Student: The target is a Fur family ferric uptake transcriptional regulator from Bacillota, and the binder is a 94-residue minibinder.
Target sequence: MNIEERIENAVKKMGTRNTQPRQIIAEKMKELGRTGALFSAEELWQELRRTHPEIGRATIFRSIEKLVEFKVLDRIQFEDGDHYFRVCCLEGHHYHLACTRCRRILEFENDSAAQQLSIIAKQANFDIEKRALTIFGCCEACRKNARN
Starting binder, the first baseline: MESEFERLKREFLELLDEIGEKLEEAREEFGVEDDPDFIWIVELYELQREYVENAESLDSENEEQGSRFKDEIEMDIRNIERELDEYVEDLRNQ

Modelled complex:
């Protein structure tokens, strides 16, 4: 199922009444999915209220929570406690490398890494959730800027 | 003496209390606690109430920013109430 179909299915699960605001949010999610952009709930609200001032803050924030629940959005929390979201194009186990300086995200799958994590989890009697794992670091561009 | 911020917050919470009473009446009268459309409205109400309760200032050092914040909260509360009123009216007409 492609990401646009997954977004539409998620909106259907939110209910059948007054769906126009959620459809507007869904179209925005399709746009953000094409770019892979990282966004906060506050940024989304500020952007949408310029063109759709009728959509309330609670509606946007609740829609984001549901989209995370339905696995359309990945939630990424940086050390400062801020929550960011990215449209998830991968349904299985996947990984993010997240730069702590510029917040660039690299999303990938890797069977060897997944197998090693599964072995470790099994030995500890843990079940790994099928959600994204985020590994924080510093990207090449930020390392070069720090040397300069 | 109550500041302007505290007065506005109290007024918003009073509006939300009225919505909460309507939500409870609808739940009891129609038995809709498992209806996704009702659950959506309840969750919007809960988020809006938390936002208002946790507000530490509705008027910042920037007067223009504070005024927009107040208007946005009022609009959000009125939108939740309208959605609930329309939902209940539809139930009564079934």
């Amino acid at each position: 199922m492609n990401i646009e179909e997954r977004i539409e299915n998620a909106v259907k699960k939110m209910g059948t009444r007054n769906t126009q605001p959620r459809q507007i949010i869904a179209e925005k999610m399709k746009e953000l999915g094409r770019t892979g952009a990282l966004f906060s709930a506050e940024e989304l609200w500020q952007e949408l209220r310029r063109t759709h001032p009728e959509i309330g803050r609670a509606t946007i924030f609740r829609s984001i929570e549901k989209l995370v629940e339905f696995k359309v959005l990945d939630r990424i929390q940086f050390e400062d406690g801020d929550h960011y979201f990215r449209v998830c194009c991968l349904e299985g186990h996947h990984y993010h490398l997240a730069c702590t300086r510029c917040r660039r995200i690299l999303e990938f799958e890797n069977d060897s890494a997944a197998q090693q994590l599964s072995i470790i989890a099994k030995q500890a009697n843990f079940d790994i959730e099928k959600r994204a794992l985020t590994i924080f670091g510093c990207c090449e561009a930020c390392r070069k800027n720090a040397r300069n | 003496m109550e500041s302007e911020f505290e007065r506005l917050k109290r007024e918003f919470l009073e509006l939300l209390d009225e919505i909460g009473e309507k939500l409870e009446e609808a739940r009891e009268e129609f038995g809709v606690e498992d209806d996704p459309d009702f659950i959506w409205i309840v969750e919007l109400y809960e988020l809006q109430r938390e936002y208002v309760e946790n507000a530490e200032s509705l008027d910042s050092e920037n007067e223009e920013q504070g005024s927009r914040f107040k208007d946005e909260i009022e609009m959000d509360i009125r939108n939740i109430e309208r959605e609930l009123d329309e939902y209940v009216e539809d139930l009564r007409n079934q």

Tutor: One caution covers all that follows: the structures and the effects on binding are computed, taken from a structure prediction model's scoring of the interface, and nothing has been measured.

Student: The first round pairs E86Q+D90H. How would you describe the impact on binding?

Tutor: Negative, most likely; the prediction is plainly worse, so the baseline stays. Both residues sit on the binder's helix 3, near the target's R17. D90 forms a salt bridge with R17, and E86 makes only slight contact with it. Neither Q86 nor H90 keeps a steady contact, and the binder's E83 also loses its packing against the target's N18. A likely reason is the loss of negative charge facing a positive arginine, though the pair can't be separated.

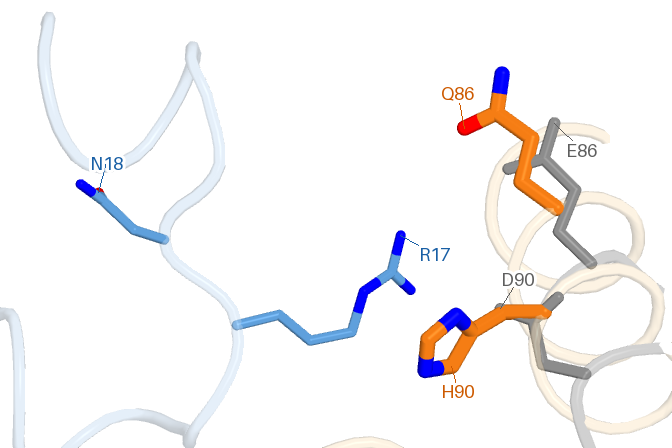
E86Q and D90H near the target's R17 and N18, with the old side chains in gray, the new ones in orange and the target's residues in blue. In every panel, a dashed line is a polar contact in that particular model; the description keeps to bonds found in a majority of the models.

Student: Next is N62T+M75V. Relative to the baseline, is this variant a tighter or a looser binder?

Tutor: Tighter, by prediction, and both substitutions carry forward into a new baseline. Residue 62 lies in a binder loop and has no steady target contact before or after. On helix 3, M75 only grazes the target's P53, while V75 lightly touches P53, E54, I55 and G56. Nearby, the binder's D76 adds packing on R57 and A58 and a hydrogen bond to the backbone of A58. In exchange, D37 loses its packing on T16, and L44 its packing on T59. Perhaps the smaller valine suits this loop better, but the round doesn't isolate it.

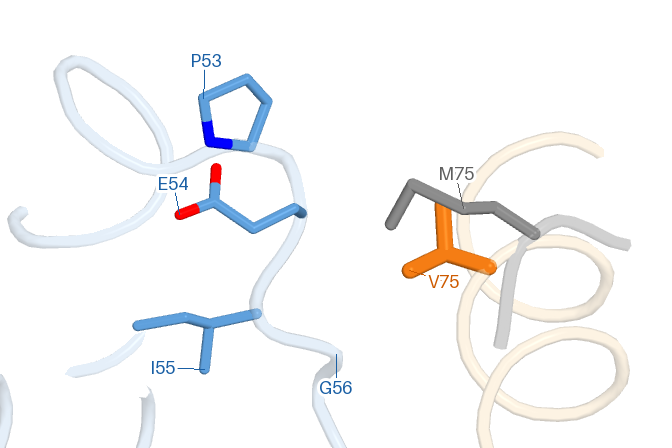
M75V beside the target's P53, E54, I55 and G56.

Student: Now E72K+E86D. Does it confer improved recognition of the target?

Tutor: No, recognition is expected to worsen, and by a large margin; the baseline stays. E72, on helix 3, packs on the target's W45 and forms a salt bridge with R49. E86 merely brushes R17, and aspartate there keeps the same charge. The model no longer places the variant reliably, so its new contacts can't be read. The likelier culprit is K72, which would set a positive charge against the positive R49.

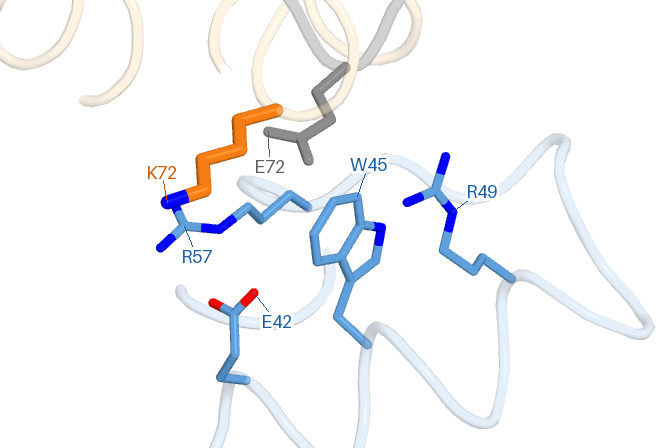
E72K near the target's E42, W45, R49 and R57.

Student: Take L44E+D90R. Does this strengthen how the binder holds onto the target?

Tutor: No, binding is predicted to get much weaker, and the baseline is unchanged. L44, on helix 2, packs on the target's A58 and R62; D90 holds R17 through a salt bridge. With both replaced, the predicted complex loses its definition. Arginine at 90 would meet R17 with like charge, and glutamate at 44 would put a charge where a nonpolar side chain had packed. Either could be responsible.

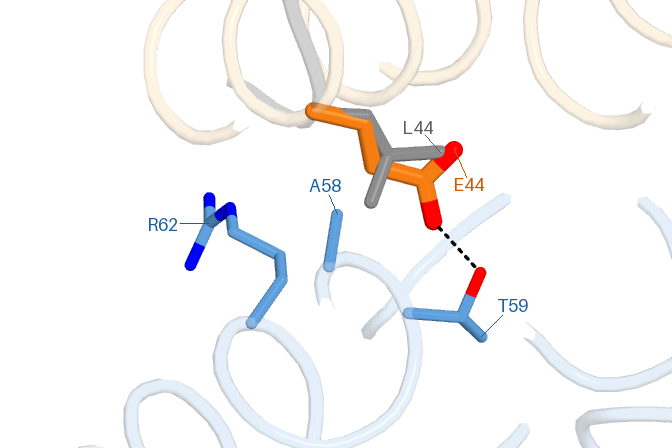
L44E near the target's A58, T59 and R62.

Student: The next round has three substitutions, P36E+L47R+Y51I. Does this variant bind the target less or more avidly than the baseline?

Tutor: Far less avidly, according to the prediction, so nothing is kept. All three positions are on helix 2. P36 has only a faint contact with the target's M14, L47 packs on A58, F61 and R62, and Y51 packs on R57. No trustworthy placement remains for the variant. One plausible reason is that R47 brings a positive charge towards R62, but losing the tyrosine at 51 may matter too.

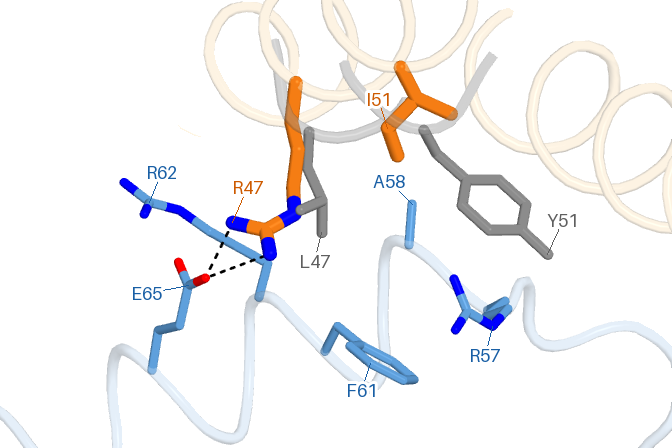
L47R and Y51I near the target's R57, A58, F61, R62 and E65.

Student: Consider E43D+E72D+E83A. How would you describe the impact on binding?

Tutor: Negligible, most likely; the computed result is about level, and the baseline stays as it was. On helix 2, D43 keeps E43's packing on the target's R62 and gains a salt bridge with it. On helix 3, D72 keeps both the packing on W45 and the salt bridge with R49. A83 loses E83's hydrogen bond and packing at N18, and the binder's R68 now comes near R49, like charge to like. Small gains and losses may simply cancel.

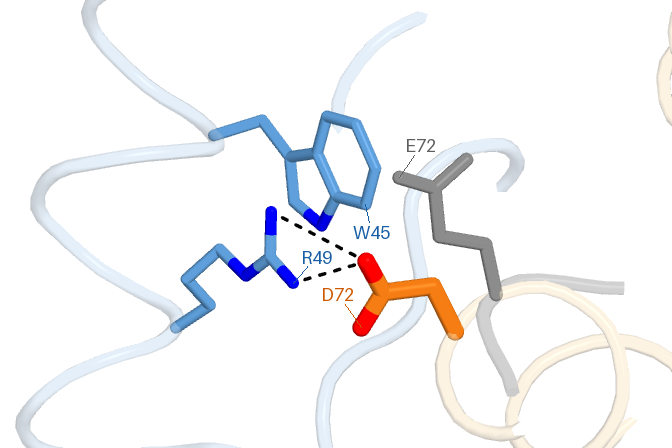
E72D beside the target's W45 and R49.

Student: Now W40D+Y51R+E83Y. Is it a tighter or a looser binder than the baseline?

Tutor: Looser, and by a wide margin in the prediction; the baseline holds. W40, on helix 2, packs on the target's M14, R22, R62 and S63. Y51 packs on R57, and E83 bonds to and packs on N18. The modelled pose becomes too uncertain to show what replaces these contacts. Arginine at 51 would face R57 with like charge, which may contribute, but the round can't divide the blame.

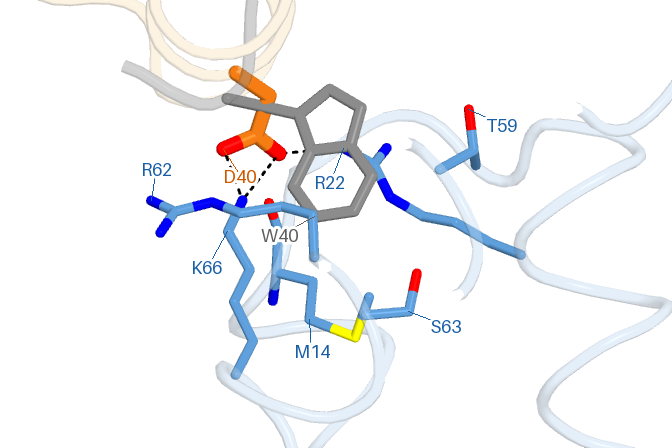
W40D near the target's M14, R22, T59, R62, S63 and K66.

Student: What about W40F+E43Y? Does it improve recognition of the target?

Tutor: No, recognition is predicted to worsen sharply, and neither substitution is adopted. W40 packs on the target's M14, R22, R62 and S63, and E43 packs on R62. The variant has no dependable predicted pose. Tyrosine at 43 gives up a negative charge beside the positive R62, a reasonable suspect, while phenylalanine at 40 is aromatic but smaller than tryptophan.

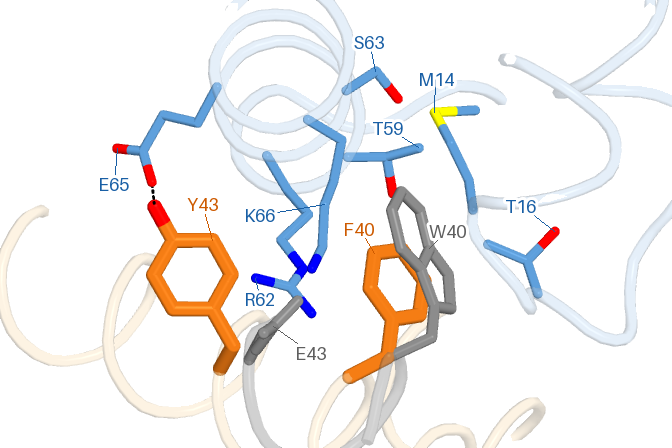
W40F and E43Y near the target's M14, T16, T59, R62, S63, E65 and K66.

Student: Next, L44F+Y51F+E72R. Does this strengthen the binder's hold?

Tutor: No, the hold is expected to be far weaker, and the baseline remains. L44 packs on the target's A58 and R62, Y51 packs on R57, and E72 pairs with R49 while packing on W45. Again the prediction can't settle on a pose. R72 would repeat the problem suspected for lysine there, positive charge against R49. The two phenylalanines stay nonpolar or aromatic, but this round doesn't clear them.

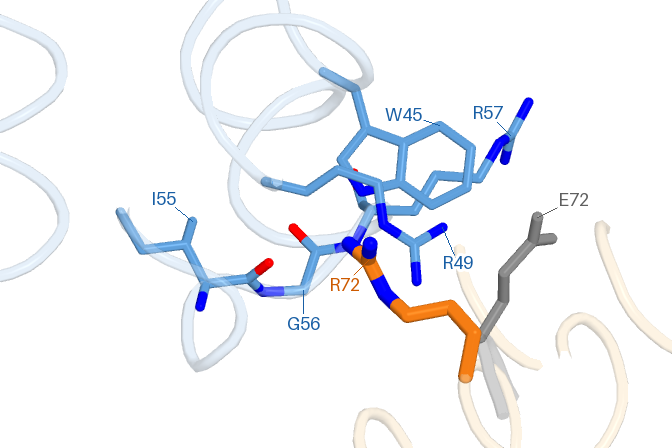
E72R, laid onto the earlier design's pose, near the target's W45, R49, I55, G56 and R57.

Student: Take W40Q+D76L+D90E. Does it bind less or more avidly than the baseline?

Tutor: Much less avidly, by prediction; the baseline carries on. D76, on helix 3, packs on the target's G56, R57 and A58, and its side chain hydrogen-bonds to the backbone of R57 and A58. W40 covers M14, R22, R62 and S63, and D90 pairs with R17. The variant's interface can't be read with any confidence. Leucine can't make D76's hydrogen bonds, so it is a strong suspect, whereas D90E at least keeps its charge.

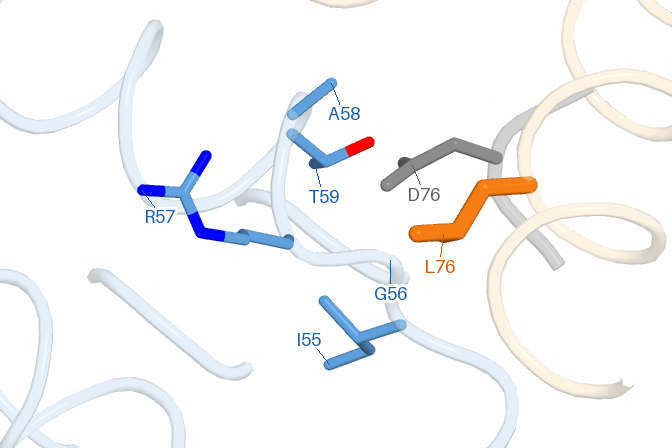
D76L, laid onto the earlier design's pose, near the target's I55, G56, R57, A58 and T59.

Student: Now W40Y+N79H. How would you describe the impact on binding?

Tutor: Strongly negative, most likely, so the baseline is kept. W40 has the same broad packing on the target's M14, R22, R62 and S63. N79, on helix 3, hydrogen-bonds to the backbone of E54. With the pose lost, the contacts don't explain the size of the drop: tyrosine is still aromatic, and histidine can still hydrogen-bond.

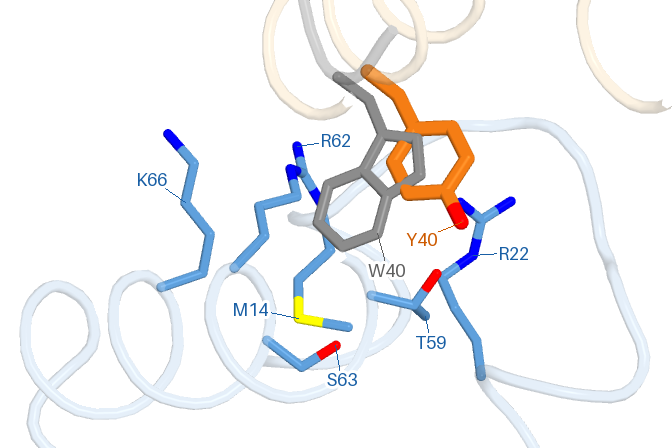
W40Y near the target's M14, R22, T59, R62, S63 and K66.

Student: Consider D37S+E83K+D90P. Is this a tighter or a looser binder than the baseline?

Tutor: Looser, with a large predicted loss, and the baseline stands. D37, on helix 2, packs on the target's G15 and R17 and hydrogen-bonds to T16 and to the backbone of T16 and R17. E83 bonds to N18, and D90 pairs with R17. No firm pose survives. The round removes three acids near a positive arginine and adds a lysine, so charge is the likely theme, though no single substitution can be named.

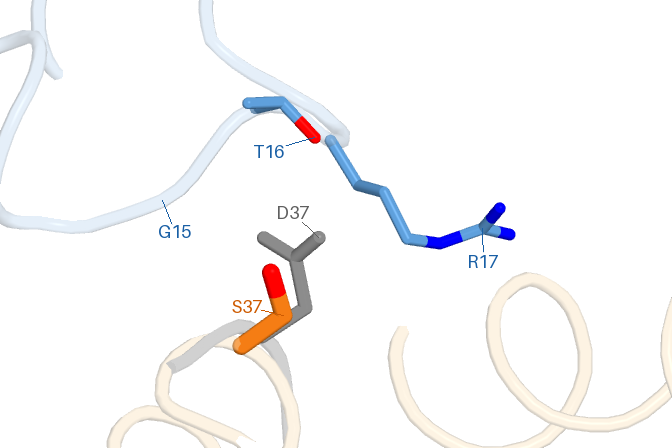
D37S, laid onto the earlier design's pose, near the target's G15, T16 and R17.

Student: What of D76T+E86Q? Does it improve recognition?

Tutor: No, the prediction has recognition falling steeply, and the baseline is unchanged. D76 makes those backbone hydrogen bonds to the target's R57 and A58; E86 only skims R17. The pose is again unreliable. E86Q also appeared in the first round, where a readable pose survived, so suspicion leans towards D76T. Threonine is polar but lacks aspartate's negative charge.

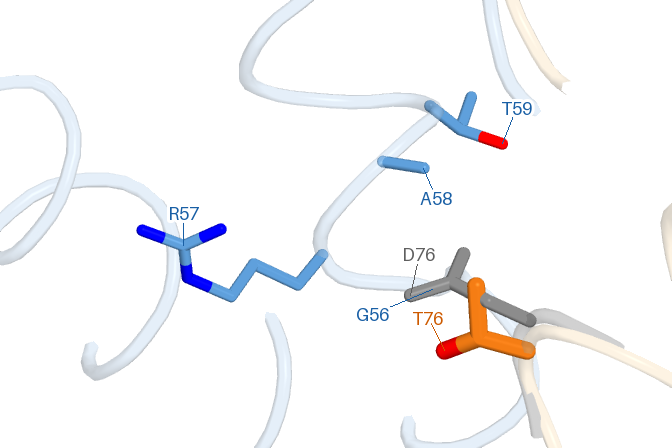
D76T, laid onto the earlier design's pose, near the target's G56, R57, A58 and T59.

Student: Next is E43D+E46R+L47I, all on helix 2. Does it strengthen how the binder holds on?

Tutor: Yes, it is predicted to strengthen binding, and all three join the baseline. D43 keeps the packing on the target's R62 and adds a salt bridge. E46 has no steady contact, but R46 forms a salt bridge with E65, despite sitting near the like-charged R62. I47 keeps L47's packing on A58, F61 and R62, and the binder's L44 regains T59. The added charge pairing probably helps, though the gain belongs to the group.

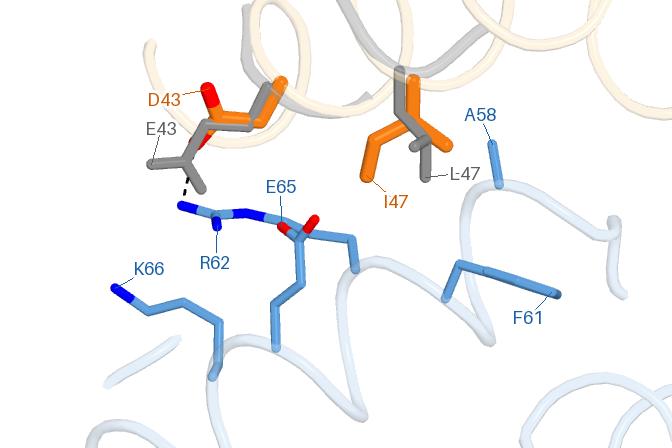
E43D and L47I near the target's A58, F61, R62, E65 and K66.

Student: Now W40E+R68D+E83L. Does it bind less or more avidly than the baseline?

Tutor: More avidly, by prediction, and the three become part of the baseline. W40 packs on the target's M14, R22 and R62. E40 gives up M14 but keeps R62, forms a salt bridge with R22 and hydrogen-bonds to N18. L83 packs on N18 just as E83 did, and residue 68 has no steady contact either way. Elsewhere, D37 gains a salt bridge with R17, and V75 packs on E54. A negative charge near R22 is a plausible source of the gain, but it isn't isolated.

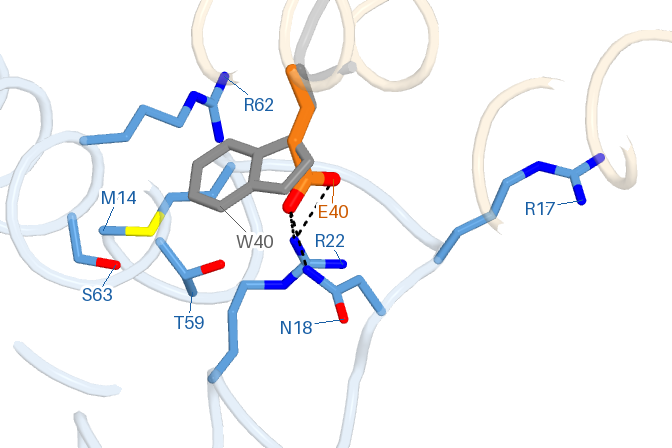
W40E near the target's M14, R17, N18, R22, T59, R62 and S63.

Student: Take E40Q+D43E. How would you describe the impact on binding?

Tutor: Negative, most likely; the predicted loss is plain, and the baseline stays. Q40 still packs on the target's R62 and hydrogen-bonds to the backbone of R17, but it loses N18 and the salt bridge with R22. E43 keeps its salt bridge with R62 without the packing. D37 loses its packing on T16 and its bond to the backbone of R17, and R46 loses E65. Glutamine's lack of charge fits the loss at R22.

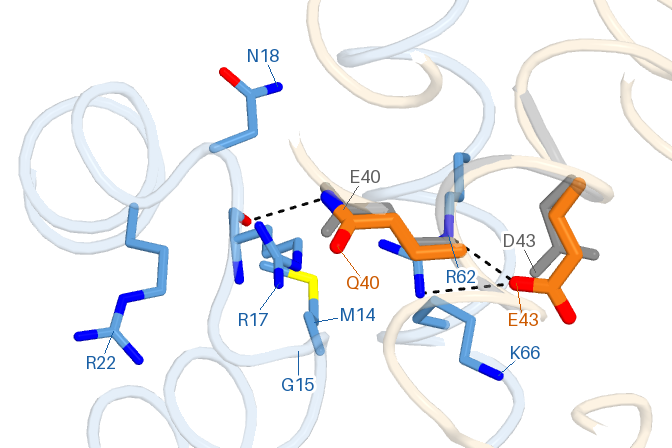
E40Q and D43E near the target's M14, G15, R17, N18, R22, R62 and K66.

Student: And D43E+L44E+L83E? Is it tighter or looser than the baseline?

Tutor: Looser, by a large predicted margin, so the baseline is retained. D43 packs on and pairs with the target's R62, L44 packs on A58, T59 and R62, and L83 packs on N18. The variant's pose can't be trusted. Glutamate was present at 83 in earlier baselines, and D43E left a readable pose in the previous round. That points to L44E, a charge replacing a nonpolar contact.

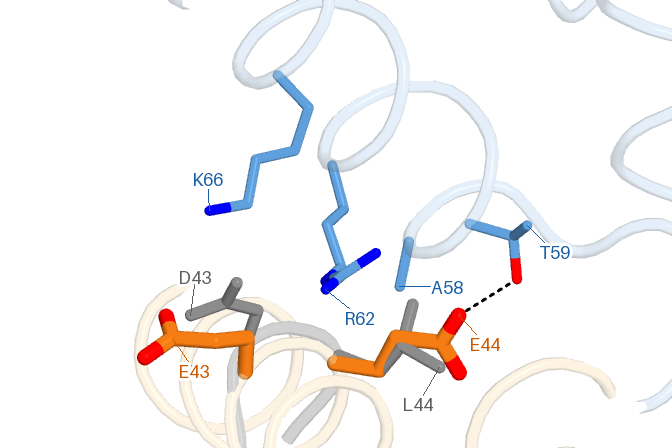
D43E and L44E near the target's A58, T59, R62 and K66.

Student: Which design stands at the end?

Tutor: The baseline that took in W40E+R68D+E83L, on top of N62T+M75V and E43D+E46R+L47I. It is predicted to bind far better than the starting design.
Final binder: MESEFERLKREFLELLDEIGEKLEEAREEFGVEDDPDFIEIVDLYRIQREYVENAESLDSETEEQGSDFKDEIEVDIRNIERLLDEYVEDLRNQ

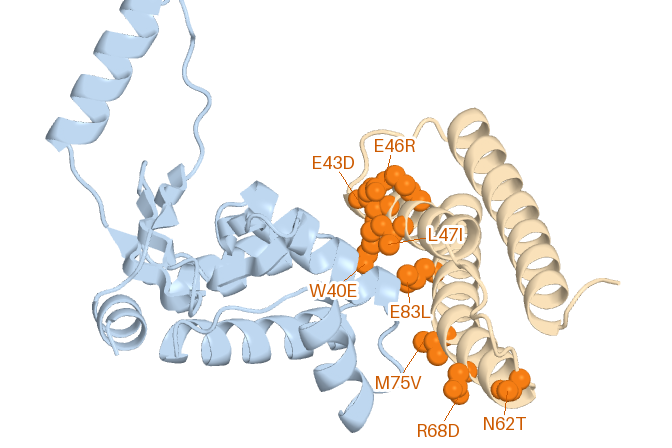
The whole final complex, with the target in pale blue, the binder in pale orange and the side chains that differ from the start as orange spheres.

Student: So what does this target want from a binder?

Tutor: The predictions favor acids facing its arginines: D37 and D90 at R17, E40 at R22, D43 at R62 and E72 at R49. Aspartate also kept the contacts at 72. On helix 2, they favor compact nonpolar side chains at 44 and 47, against A58, F61 and R62; glutamate at 44 failed in both rounds that tried it. On helix 3, D76 and N79 reach the backbone of the loop from E54 to A58, and neither D76L nor D76T held up. V75 seems to suit that loop, and Y51 is best left on R57, though its replacements were never tested alone. Position 83 looks more tolerant. Above all, avoid placing lysine or arginine against the target's arginines, unless a partner such as E65 is in reach, as it is for R46. Most of these substitutions came in groups, so treat each lesson as a lead to test singly.